Side-chain changes in a minibinder against a Gemmatimonadota protein

The target was a dipeptidylpeptidase IV N-terminal domain-containing protein from a Gemmatimonadota bacterium, possibly just one domain of it. The site consisted mostly of loops, with many acidic residues and several aromatic rings and prolines. All structures and binding outcomes here were computed, not measured.

Target sequence: MQTRVVVIVTGAVAAVASGACQNGEDRAATHIQVIDSSYTESWEPMEDTGTVYRIAIYSRLGADTVRNVIPPAPIVVGDTLVIGLVQVSEDSSTPQRQIFRLRLGQHRVETSPLPDDVWPSYQDLLISPDGRYLAYVGEDTTPANPGTYGIIRDLRTGAIVVRGPGGGGCDCDEDYNHARWFPPDSFEIAVAHNNSGGGWQRFSGKASASRVHVDTLTDEPDWH

Starting binder, 63 residues: KKYVEAVVKDGKLYLKAGKDKFVFEVDDFDIDDIDDLEGLDDIDKRHLKREARRALRKWERSQ

Folding the sequences together gives this model.
Amino acid sequence: MQTRVVVIVTGAVAAVASGACQNGEDRAATHIQVIDSSYTESWEPMEDTGTVYRIAIYSRLGADTVRNVIPPAPIVVGDTLVIGLVQVSEDSSTPQRQIFRLRLGQHRVETSPLPDDVWPSYQDLLISPDGRYLAYVGEDTTPANPGTYGIIRDLRTGAIVVRGPGGGGCDCDEDYNHARWFPPDSFEIAVAHNNSGGGWQRFSGKASASRVHVDTLTDEPDWH
Amino acid sequence: KKYVEAVVKDGKLYLKAGKDKFVFEVDDFDIDDIDDLEGLDDIDKRHLKREARRALRKWERSQ
Repeated sequence: MQTRVVVIVTGAVAAVASGACQNGEDRAATHIQVIDSSYTESWEPMEDTGTVYRIAIYSRLGADTVRNVIPPAPIVVGDTLVIGLVQVSEDSSTPQRQIFRLRLGQHRVETSPLPDDVWPSYQDLLISPDGRYLAYVGEDTTPANPGTYGIIRDLRTGAIVVRGPGGGGCDCDEDYNHARWFPPDSFEIAVAHNNSGGGWQRFSGKASASRVHVDTLTDEPDWH
Repeated sequence: KKYVEAVVKDGKLYLKAGKDKFVFEVDDFDIDDIDDLEGLDDIDKRHLKREARRALRKWERSQ
């Protein structure tokens, strides 16, 4: 069960059905509100890039506060879990981002480290709607084949379940990702190749099936 | 691994790697200029190049 109400697909029926039935069940639904924000070290043209947030989480089991939350917005998994990212260090020169988990009713925020191969400034760290998978850009620093790769990792097992082919092995391919999830664990990742005149490839599939379909895009996707 | 950022504003590319800050004119910038920056290892330089390319691409689309 997901609280992401808005995949407004071109089929208007889903939006109408959702809006019409939002009585007492929607008031019981978990929701997240930004309380305030602060900046940790800023340089004037970059003021917006160091922002951390304090959020409130309301559910039928009470209210909780989480500090130092960073984008992307936390997700609610069923009626039981809020999961997202936090910055645990005030020193922005060494990034220490972690996954936070709040089990509703327990009023206790738990944190765990990101995978070791996530590079520190990458902003498109996306947790799947079922809370199990992380999509990100990872790197392989082995001397033989250094490179960056689009990665989907199973947070439960620690295993890489998808390793995208773009962006690896040479400076000619850069991994400019647009990524999005569809409930519960379906994904799309678009990768740009800088040396190919800005051509785009789309990798799509289902993380639990470890299957990837690849096609070519003529333009950068608009997945906002 | 250092925290890296890049942004383009008013014709200038602003780069940050940890506490280190660098500024280039966009019109004079070559991505390989990052290879010459002191205090960065090859991994940090790769990350910074990626952020710089991303910032420049975003800026170019906004023109």

Each mutant was made from the running best and compared with it. Changes always refer to binder residues.

For the binder carrying Ile43Val, predicted association with the target was about on par with the starting design. The change shortened a hydrophobic side chain in the second helix by one carbon. Neither version had a reliable placement on the target, so there were no contacts to compare, and the start remained the running best.

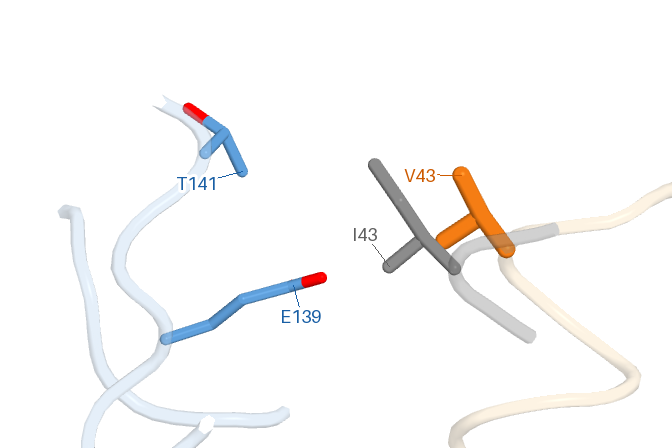
Ile43Val near target Glu139 and Thr141, with the old side chain gray, the new one orange and target residues blue. These views use one predicted model apiece and draw its polar contacts as dashes; some don't hold up in repeat predictions, and the text doesn't count them.

For Tyr3Val/His47Asn/Glu51Leu, the predicted direction of binding was downward. The mutant lost an aromatic ring in the N-terminal loop, and a histidine ring and a negative charge in the second helix. It was still not docked convincingly, and the drop could not be assigned to any one change. The start was kept.

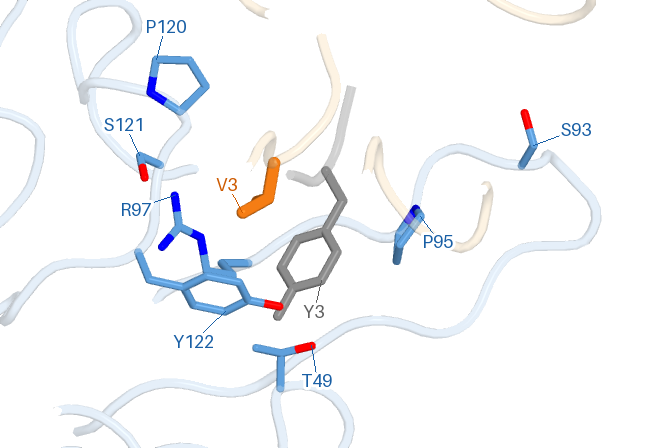
Tyr3Val with target Thr49, Ser93, Pro95, Pro120 and Tyr122.

The Lys16Phe/Lys21Glu/Arg46Trp changes reduced predicted affinity and were discarded. They removed positive charges from the second strand, third strand and second helix, and added a negative one. That could be unhelpful against an acidic site, but with no dependable pose before or after, the explanation remained a guess.

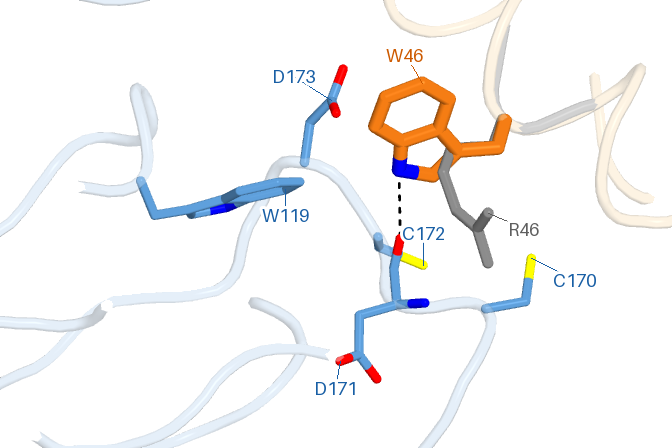
Arg46Trp near target Trp119, Asp171 and Asp173, with the old binder laid onto the new pose.

Next came Lys58Glu, which tended to leave predicted binding alone. It reversed a charge near the end of the second helix. The binder's position stayed uncertain, so no contacts explained the result, and the start stood.

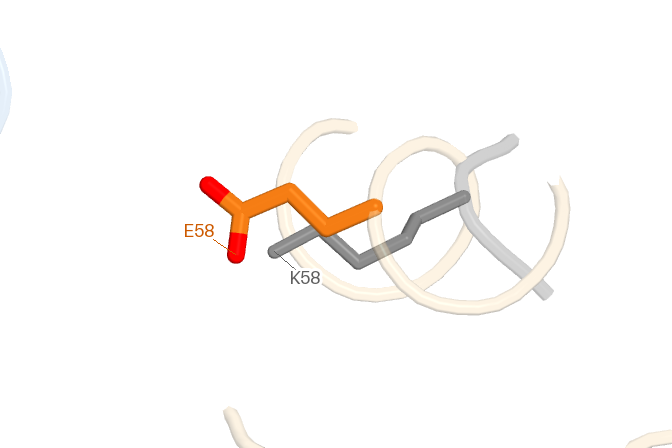
Lys58Glu, with no target residue close enough to draw.

The complex with the Glu5Tyr binder was predicted to be tighter than with the running best. A well-defined pose now appeared, with the new tyrosine on the first strand lying against target Met46 and Thr49. A ring can bury surface against methionine and the threonine methyl group, whereas glutamate is costly to take out of water, which probably explained the gain. This mutant became the running best.

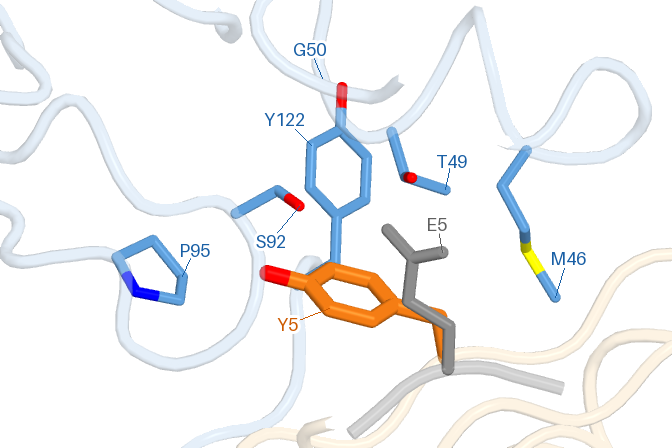
Glu5Tyr with target Met46, Thr49, Pro95 and Tyr122.

Between the running best and the Tyr14Ala variant, the better predicted binder was the running best. Tyr14, on the second strand, had rested against target Trp43 and Pro45, both good partners for an aromatic ring. With alanine there, the model no longer settled on a pose, suggesting that this packing helped anchor the strands. Tyr14 stayed.

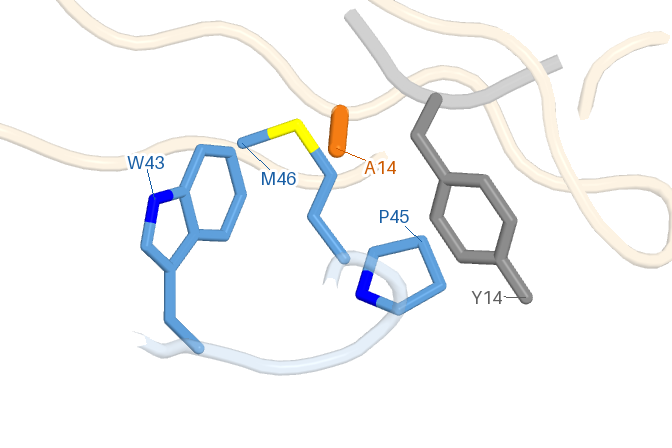
Tyr14Ala with target Trp43, Pro45 and Met46.

For the binder carrying Tyr3Asn/Gly18Asn/Arg53Ala, predicted association was strongly disfavored relative to the running best. Tyr3 had contacted target Thr94, Pro95 and Pro120 and hydrogen bonded to the Pro95 backbone. Gly18, in a loop, had made a backbone hydrogen bond to target Ser93, and Arg53, in the second helix, had leaned on target Asn194. The mutant had no reliable pose and was dropped. Losing the ring, the flexible glycine or the long arginine could each have contributed.

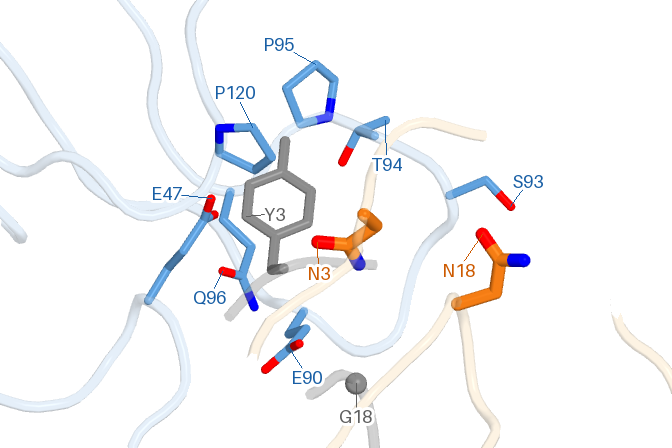
Tyr3Asn and Gly18Asn with target Ser93, Thr94, Pro95 and Pro120.

With Tyr5Trp/Ala6Glu/Ile43Asn, predicted binding went sharply downward. Tyr5 had covered target Met46 and Thr49, neighboring Ala6 had grazed Met46, and Ile43 had only brushed target Glu139. Afterward the binder could not be placed with confidence. The larger ring may not have fitted, or the new acid may have been unwelcome beside methionine, but nothing separated these from the helix change. None was kept.

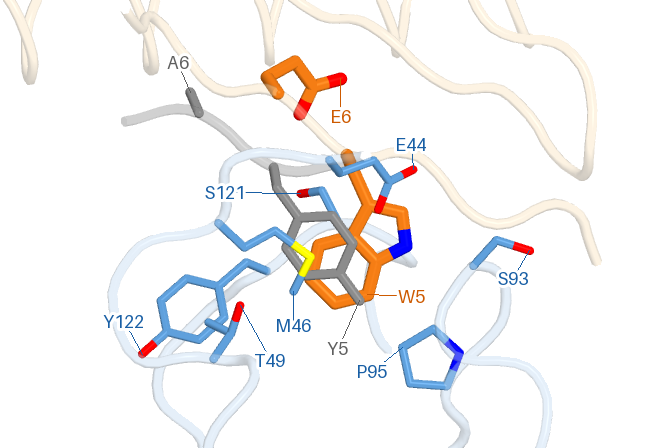
Tyr5Trp and Ala6Glu with target Glu44, Met46, Thr49 and Tyr122.

The Ala6Gly/Arg57His/Arg61Lys changes enhanced predicted affinity and were all carried forward. Gly6, like alanine, hardly reached target Met46. In the second helix, Arg57 had touched target Tyr176, hydrogen bonded to Asn194 and formed a salt bridge with Glu220. His57 instead lay against Tyr176 and Glu220 and hydrogen bonded to the latter. Lys61 kept the salt bridge to target Glu220 but gave up the one to Asp222.

Elsewhere, binder Val4 met target Ser121 and binder Arg50 met target Thr148, while the binder lost its Tyr3 hydrogen bond to target Pro95 and its Arg54 salt bridge to target Asp124. A better fit may have outweighed the lost ion pairs, though this mutant alone could not show which change mattered.

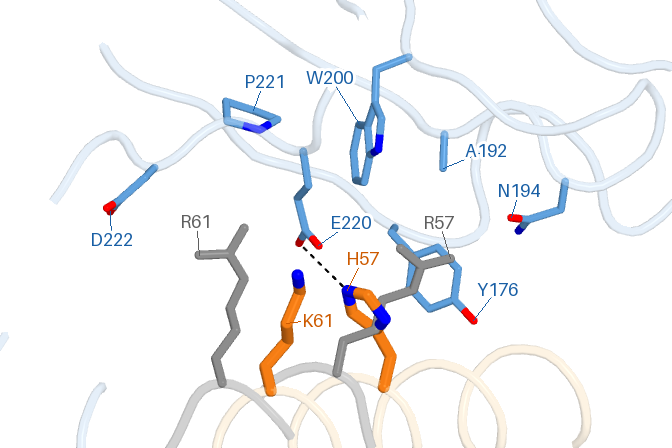
Arg57His and Arg61Lys with target Tyr176, Asn194, Glu220 and Asp222.

Then came Lys9His, which tended to worsen predicted binding and was not kept. Lys9, on the first strand, had lain along target Pro45 and hydrogen bonded to its backbone. Histidine kept the packing but lost the bond, and binder Lys16 came away from target Trp43. Lysine's longer, flexible chain probably reached the backbone carbonyl more easily.

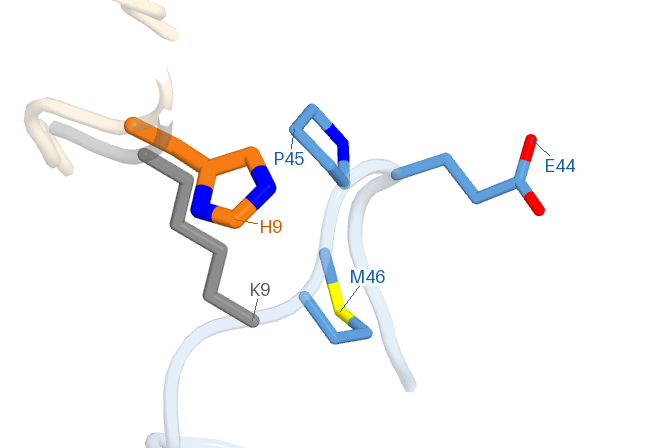
Lys9His with target Glu44, Pro45 and Met46.

The complex with the His47Arg binder was predicted to be far tighter than with the running best. In the second helix, His47 had touched and hydrogen bonded to target Glu139. Arginine formed a salt bridge with that glutamate and also extended across target Trp119 and Pro120. Its reach and flat, charged tip seemed well suited to an acid sitting beside rings.

The N-terminus rearranged too. Binder Lys1 traded its salt bridge with target Glu139 for hydrogen bonds to the backbone of target Asp116 and Val118, and binder Val4 moved from target Ser121 to Pro120. This mutant became the running best.

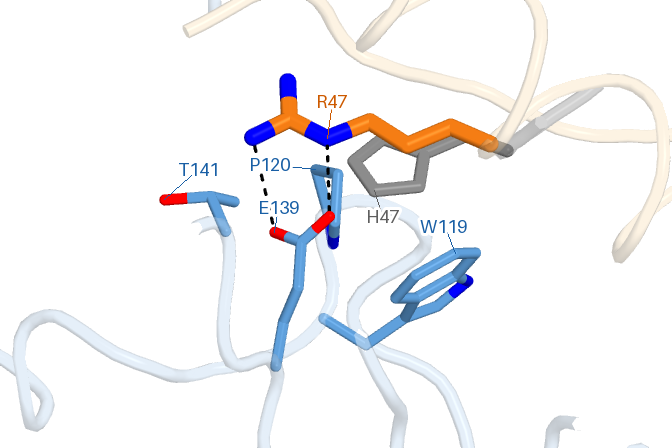
His47Arg with target Trp119, Pro120, Glu139 and Thr141.

Between the running best and the Arg47Met variant, the running best was the better predicted binder by a wide margin. Methionine still touched target Trp119 and reached Thr148, but left Pro120 and Glu139. Binder Lys1 returned to target Glu139, and the backbone hydrogen bonds from binder Tyr3 to target Ser93 and from binder Val4 to target Pro120 disappeared. A long side chain without the charge was apparently not enough, so Arg47 stayed.

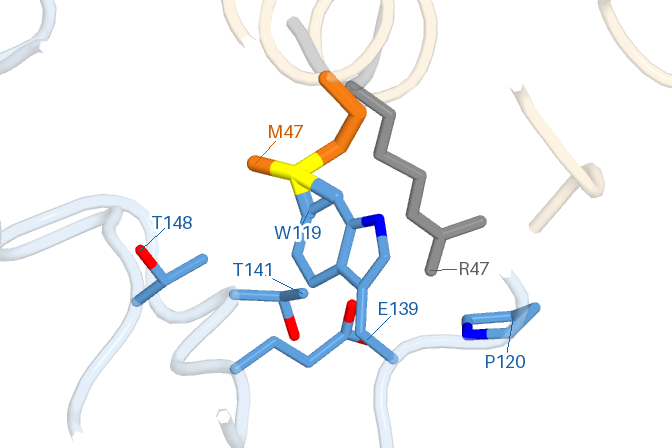
Arg47Met with target Trp119, Pro120, Glu139 and Thr148.

For the binder carrying His57Arg, predicted association was disfavored relative to the running best. The restored arginine lay against target Asp175, abandoning histidine's contacts with Tyr176 and Glu220. Binder Arg50 and Arg53 both lost their packing on target Asp175, and Arg53 its salt bridge there, so the extra arginine may have competed with its neighbors. His57 was retained, now with evidence of its own that it suited this position.

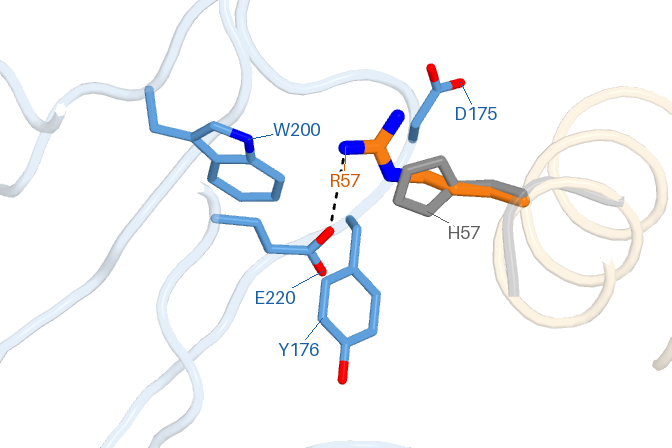
His57Arg with target Asp175, Tyr176, Trp200 and Glu220.

For Gly6Met/Lys16His/Arg47Asn, the predicted direction was steeply downward. Gly6 had sat at the edge of target Met46. Lys16 had stretched across target Glu41, Trp43 and Met46, forming a salt bridge with Glu41 and a hydrogen bond with Ser92. Arg47 had spanned target Trp119, Pro120 and Glu139. No trustworthy pose survived, and the mutant was discarded. Given the methionine result at position 47, losing that arginine was a likely contributor, but the other changes could also have hurt.

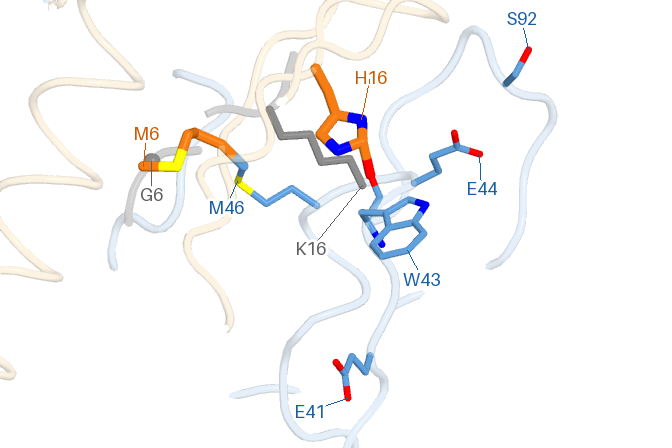
Lys16His and Gly6Met with target Glu41, Trp43, Met46 and Ser92.

The Tyr5Ser change reduced predicted affinity, so tyrosine stayed. Its ring had been lying against target Met46, Thr49 and Gln123, while serine held no lasting contact. Nearby, binder Lys9 lost its hydrogen bond to target Pro45, and binder Lys16 lost contact with target Met46 and Ser92. A new hydrogen bond from binder Arg54 to target Gln123 did not make up for this. Since serine is uncharged too, tyrosine's advantage probably went beyond removing the original glutamate.

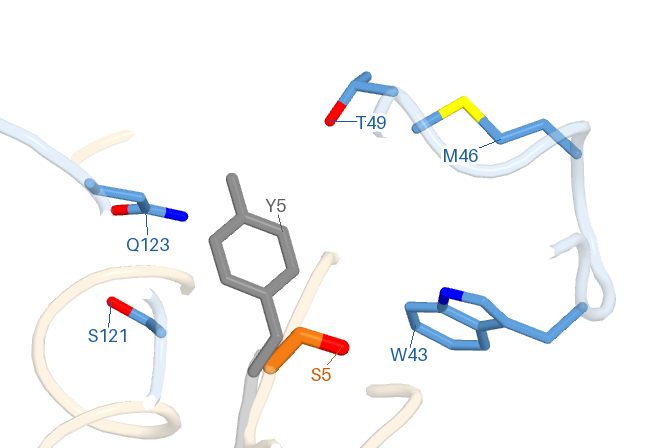
Tyr5Ser with target Met46, Thr49, Ser121 and Gln123.

Next was Arg50Asn, which tended to worsen predicted binding greatly and was dropped. In the second helix, Arg50 had lain against target Trp119 and Asp175 and hydrogen bonded to the Glu174 backbone. Asparagine still touched Trp119 and hydrogen bonded to Asp175, but no longer bonded to Glu174. Binder Tyr3 and Tyr5 also slipped off target Tyr122 and Gln123, respectively. This acidic loop seemed to need arginine's length and charge.

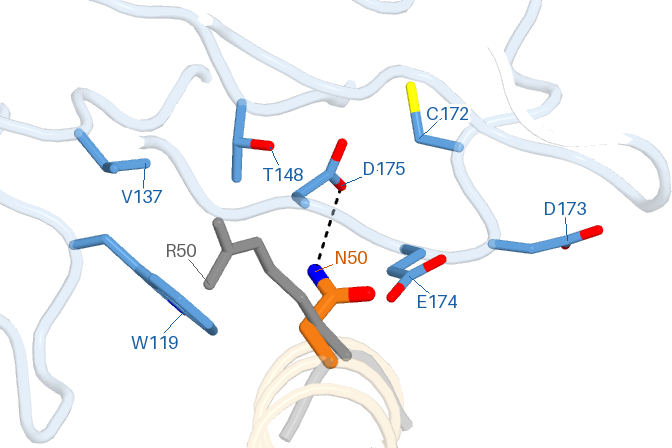
Arg50Asn with target Trp119, Asp173, Glu174 and Asp175.

The complex with the Gly6Ser binder was predicted to be about as tight as with the running best. Serine, like glycine, made only glancing contact with target Met46, which may be why it mattered little. Binder Lys19 gained contact with target Ser93 and binder Arg54 with target Asp175, while binder Arg53 lost its salt bridge to target Asp173. Gly6 was kept.

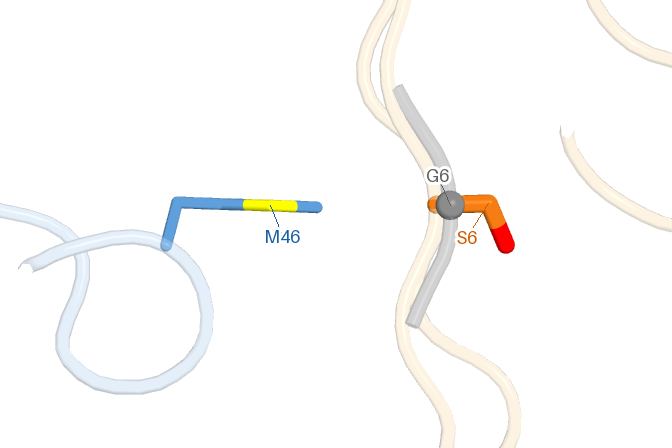
Gly6Ser beside target Met46.

The overall best design carried Glu5Tyr/Ala6Gly/His47Arg/Arg57His/Arg61Lys. It was predicted to bind far better than the start, with a confidently modelled interface.

Final sequence: KKYVYGVVKDGKLYLKAGKDKFVFEVDDFDIDDIDDLEGLDDIDKRRLKREARRALHKWEKSQ

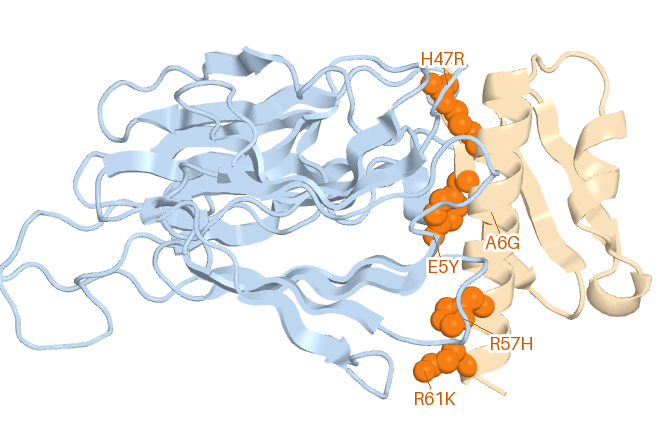
The whole final complex, with the target pale blue, the binder pale orange and side chains that differ from the start as orange spheres.

On the binder's strands, the predictions favored tyrosine at position 5 against target Met46, Thr49 and Gln123, tyrosine at 14 against target Trp43 and Pro45, and lysine at 9 reaching the target Pro45 backbone. Position 6 accepted glycine or serine. Binder Tyr3 and Lys16 were also well engaged, though neither was changed alone.

On the second helix, they favored arginine at 47 and 50, each lying against target Trp119 while reaching a polar partner, Glu139 for the first and the Glu174 backbone for the second. Binder Arg46, Arg53, Arg54 and Lys61 paired with surrounding target acids, although their individual worth was not isolated. Position 57 did better with histidine beside target Tyr176 and Glu220. The changes to avoid, by these predictions, were shrinking the tyrosines at 5 and 14, shortening Lys9, replacing Arg47 or Arg50 with neutral residues, and crowding another arginine into position 57.